Substitutions in a nanobody against phospholipase A2 inhibitor CNF

The target is phospholipase A2 inhibitor CNF from Crotalus durissus terrificus: RSCDFCHNIGKDCDGYEEECSSPEDVCGKVLLEISSASLSVRTVHKNCFSSSICKLGQFDVNIGHHSYIRGRINCCEKELCEDQPFPGLPLSKPNGYYCPGAIGLFTKDSTEYEAICKGTETKCINIVGHRYEQFPGDISYNLKGCVSSCPLLSLSNATFEQNRNYLEKVECKDAIRLASL

The starting nanobody, numbered sequentially like the target, is: EVQLLESGGGLVQPGGSLRLSCAASGFEDLWFYMSWVRQAPGKGPEWVSGISYFVDLTYYADSVKGRFTISRDNSKNTLYLQMNSLRAEDTAVYYCAKAFGFIFFFSGDLYRGQGTLVTVSS

All structures and binding outcomes here come from computation, not measurement.

The first candidate combines L57F, I103F and S107L and is predicted to leave binding about the same. Binder F57 finds target I103 and Y113, and binder F103 reaches target F59, I69 and L143. Binder L107 gives up serine's hydrogen bond to target H7 and lies against target R131 and E133. The pose shifts without net benefit, so the starting design remains the incumbent.

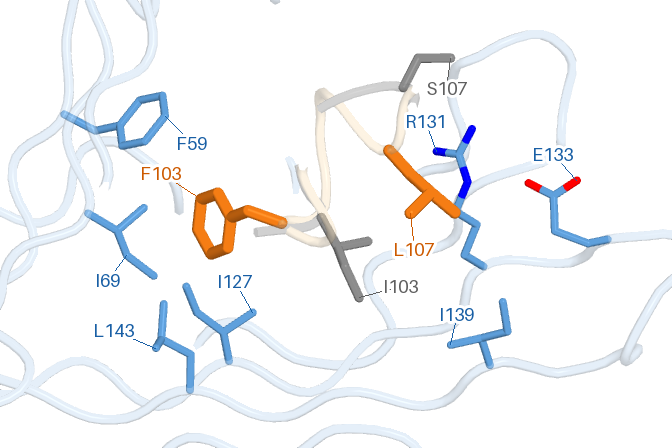
S107L and I103F, with old side chains gray, new ones orange and target residues, including F59, I69 and R131, blue. In every panel, a dashed line is a polar contact in that particular model; the text follows the consensus of the predictions, so the two can differ.

Together, F100D, F104P and S107P are predicted to be harmless but no help. Binder P104 keeps only target Y141 and L143 from phenylalanine's broad hydrophobic patch. New contacts may compensate: binder D100 meets target I9, and the backbone of binder P107 hydrogen-bonds to target H45. None is kept.

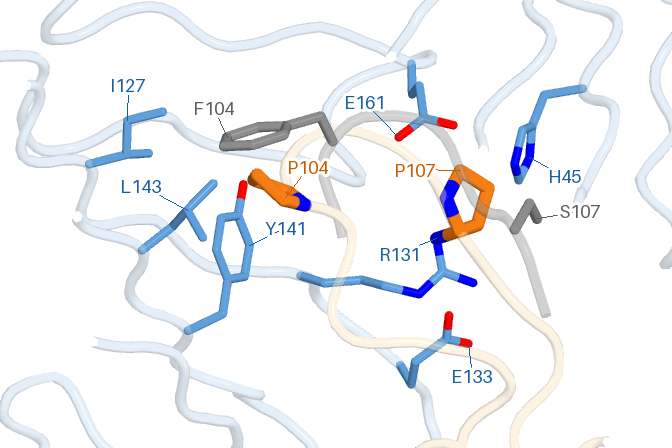
F104P and S107P with target H45, R131, Y141 and L143.

Y33I is predicted to make little difference and is dropped. In the binder's CDR1, tyrosine spans target L105 and F106, whereas the smaller isoleucine reaches only L105. New backbone hydrogen bonds from CDR3 may offset the loss.

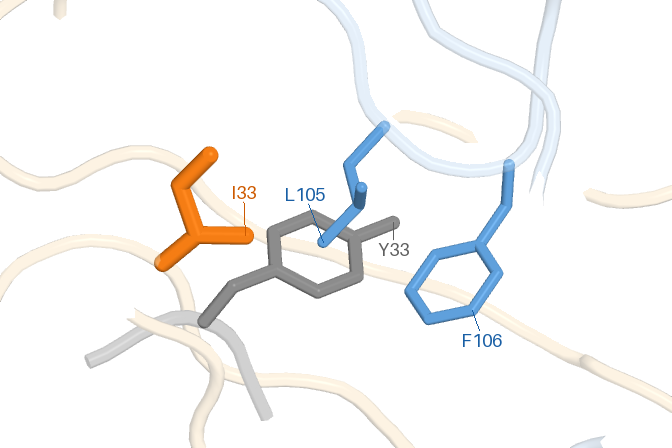
Y33I with target L105 and F106.

The combination of W31L, Y59L and F104W is predicted neither to boost nor to diminish binding. Binder L31 adds target V41, and the larger ring of binder W104 extends to target F59 and I69. Binder L59, lacking a hydroxyl, trades a hydrogen bond to the target I103 backbone for contact with target G104 and L105. The pose moves, and the incumbent stays.

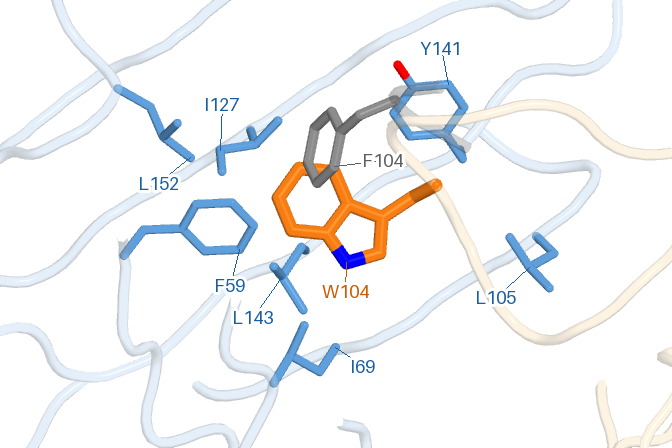
F104W with target F59, I69 and Y141, the old binder overlaid on the new pose.

S52L, I103F and F104P are predicted to improve binding slightly. Where serine had no stable partner, binder L52 meets target I103 and L105, a natural match of aliphatic side chains. Binder F103 rests on target Y141, which isoleucine only grazed. Binder P104 exchanges phenylalanine's wide packing for target F59, keeping the backbone hydrogen bond to target N165. The credit cannot be divided, and all three enter the new incumbent.

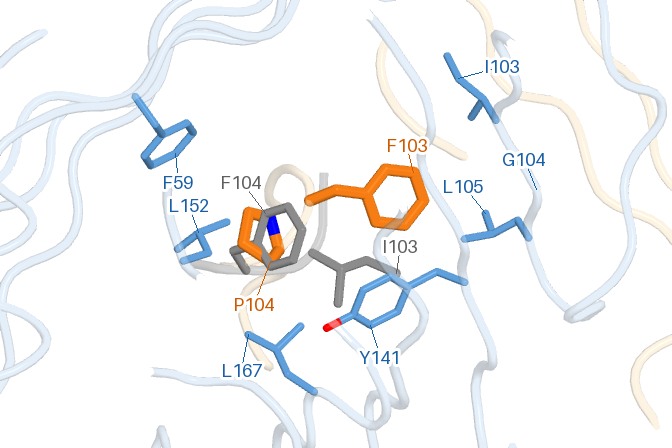
F104P and I103F with target F59, L105 and Y141.

D29Y is predicted to be neutral. The tyrosine gives an idle binder position a contact with target L39, but binder F32 and L52 lose target V41 and L105 respectively, perhaps cancelling the gain. Aspartate stays.

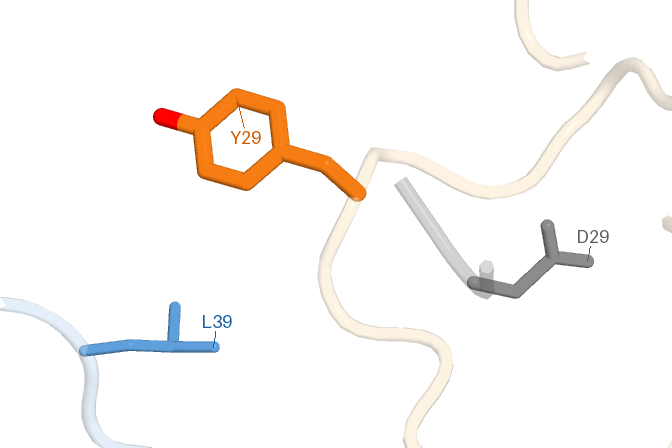
D29Y with target L39, the old binder overlaid on the new pose.

Y59I is predicted to impair binding and is rejected. Isoleucine touches target L105 but loses tyrosine's contact with target G104 and its hydrogen bond to the target I103 backbone. That bond plausibly matters. Y59L also removed it with no net penalty, although the accompanying substitutions may have hidden the cost.

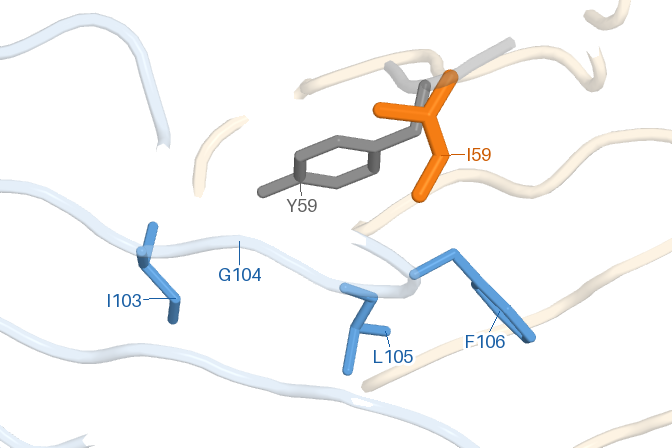
Y59I with target I103, G104 and L105.

With F100K, predicted binding is essentially unchanged. The phenylalanine lies across target H7, N8, I9 and T43, while lysine merely brushes N8. The binder repositions, and new contacts, including a salt bridge from its K65 to target D109, may make up the difference. The incumbent stands.

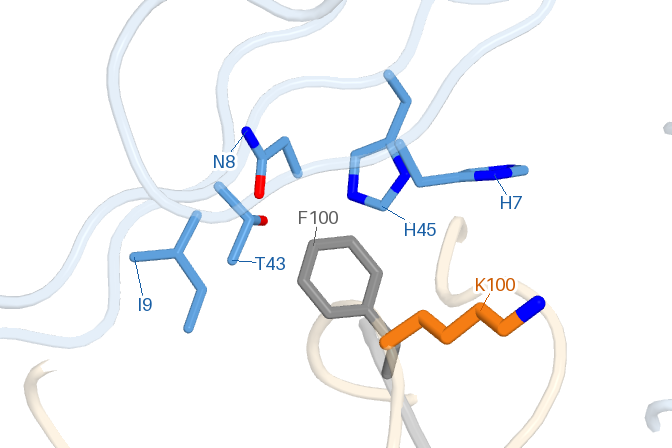
F100K with target H7, N8, I9 and T43.

W31F is predicted to be harmless, though without benefit, and is not adopted. The tryptophan has no consistent partner in this incumbent and phenylalanine only skims target L39, so little changes locally.

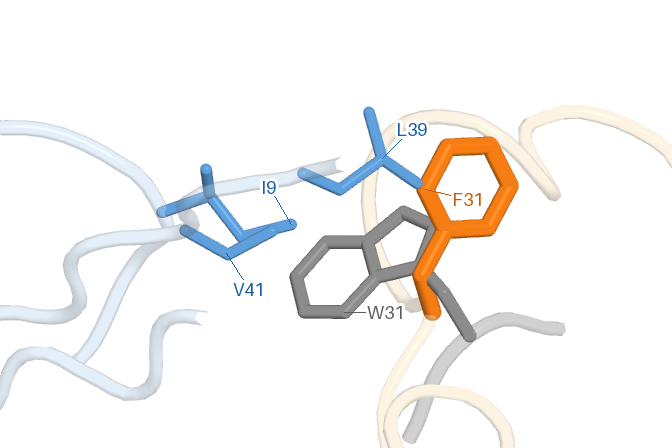
W31F with target I9, L39 and V41.

No real change in binding is predicted for P104M. Flexible methionine reaches target Y141, L152 and F160 in place of F59, and the backbone hydrogen bond to target N165 persists. This position seems to accept hydrophobic residues of quite different shapes. Proline is retained.

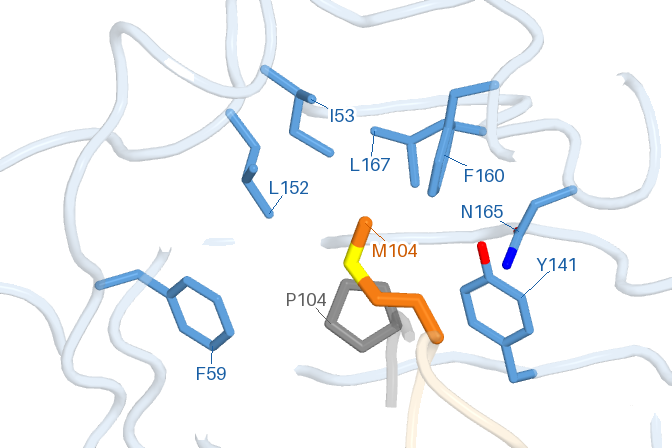
P104M with target F59, Y141, L152 and F160.

F103M is predicted to leave binding where it was. The binder side chain swaps target Y141 for I69, apparently an even trade of nonpolar contacts, and the incumbent keeps phenylalanine.

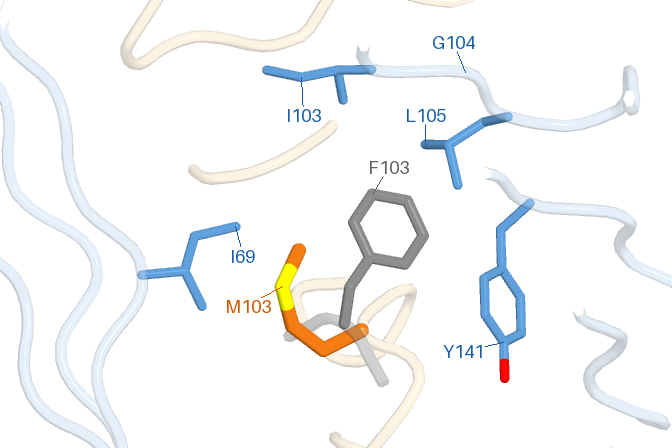
F103M with target I69 and Y141.

On its own, S107P is predicted to diminish binding and is discarded. The residue moves from target H7 to R131 as the pose changes. Binder W31 gains target I34 and S35, but binder F32, V37 and L52 lose target V41, P136 and L105 respectively. Proline was tolerated here alongside F100D and F104P, so the cost of its rigidity probably depends on the surrounding sequence.

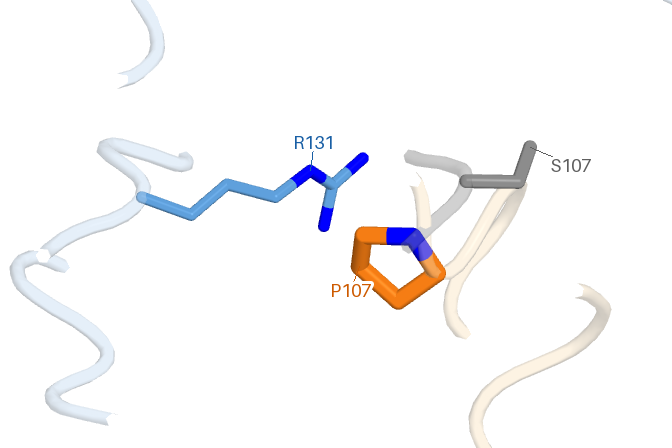
S107P with target R131, the old binder overlaid on the new pose.

L30H is predicted to be slightly helpful and joins the incumbent. Leucine made no lasting contact, histidine hardly reaches target L39, and binder F100 loses target T43. The contacts do not explain this gain.

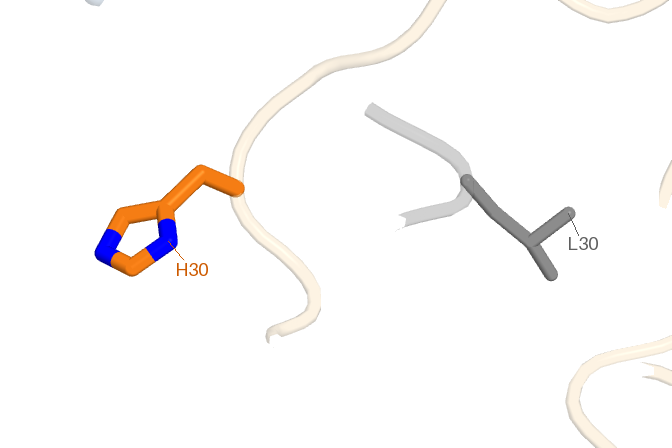
L30H, the old binder overlaid on the new pose, with no target residue near enough to draw.

A candidate carrying V55F, F102P and S107L is predicted to boost binding. Valine scarcely reached the target, whereas binder F55 spans the hydrophobic target residues I34, I63 and I103, and neighbouring binder F54 gains target S35, S36 and L39. Binder P102 holds target L32 and I34 while exchanging I69 for T43. Binder L107 replaces a hydrogen bond to target R131 with packing against target E161. Fuller CDR2 packing is an attractive explanation, but no substitution is tested alone. All three carry forward.

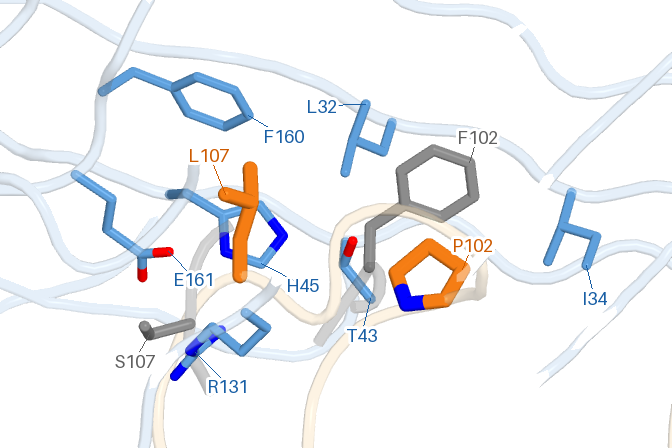
F102P and S107L with target L32, I34, T43, R131 and E161.

W31Y is predicted to improve binding a little and is kept. By now the tryptophan sits against target L39 and V41, and tyrosine does the same. The smaller ring may fit more comfortably, but the contacts show no reason for the difference.

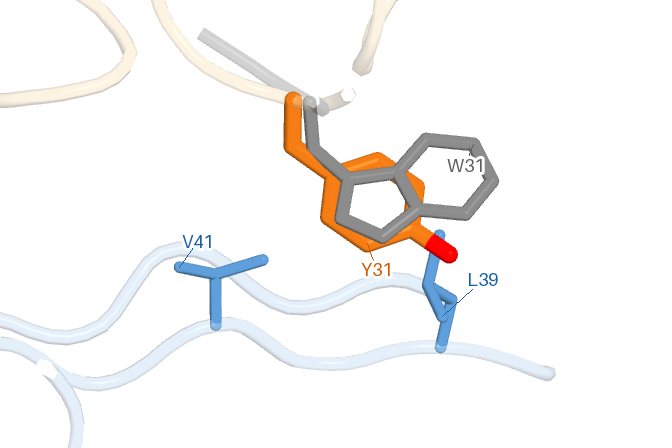
W31Y with target L39 and V41.

The best design overall carries L30H, W31Y, S52L, V55F, F102P, I103F, F104P and S107L. It is predicted to bind far better than the start, with moderate confidence in the modelled interface. Its sequence is: EVQLLESGGGLVQPGGSLRLSCAASGFEDHYFYMSWVRQAPGKGPEWVSGILYFFDLTYYADSVKGRFTISRDNSKNTLYLQMNSLRAEDTAVYYCAKAFGPFPFFLGDLYRGQGTLVTVSS

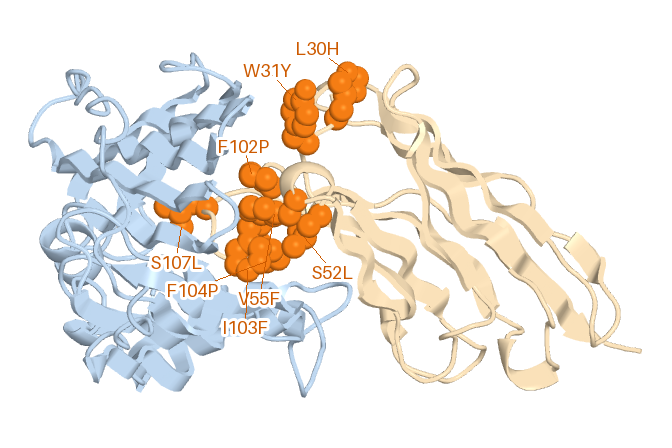
The final complex, with the target pale blue, the binder pale orange and side chains that differ from the start as orange spheres.

The predictions favor a binder that covers this target's hydrophobic strands with aromatic and aliphatic side chains. In CDR1, binder Y31 and F32 cover target L39, V41 and I9. In CDR2, binder F54 and F55 spread around target I34, while binder L52 meets target L105. Binder position 59 appears best served by tyrosine, which can both pack and hydrogen-bond to the target I103 backbone. The binder's framework residues V37, P45, W47, Y95 and R112, never varied, meet target loop residues F106, F135 and P136.

In CDR3, the favored arrangement lays binder F100 over target H7 to I9 and gathers binder F103, P104 and F105 around target Y141, with methionine tolerated at 103 or 104. Binder P102 and L107 are supported only as part of a group. Polar contacts complete the site, with binder backbone hydrogen bonds to target H45 and R131 and a salt bridge from binder D109 to target R164.

The predictions argue against isoleucine at binder position 59 and against introducing proline alone at 107. They also give little reward for a new hydrophobic contact that comes at the expense of packing elsewhere.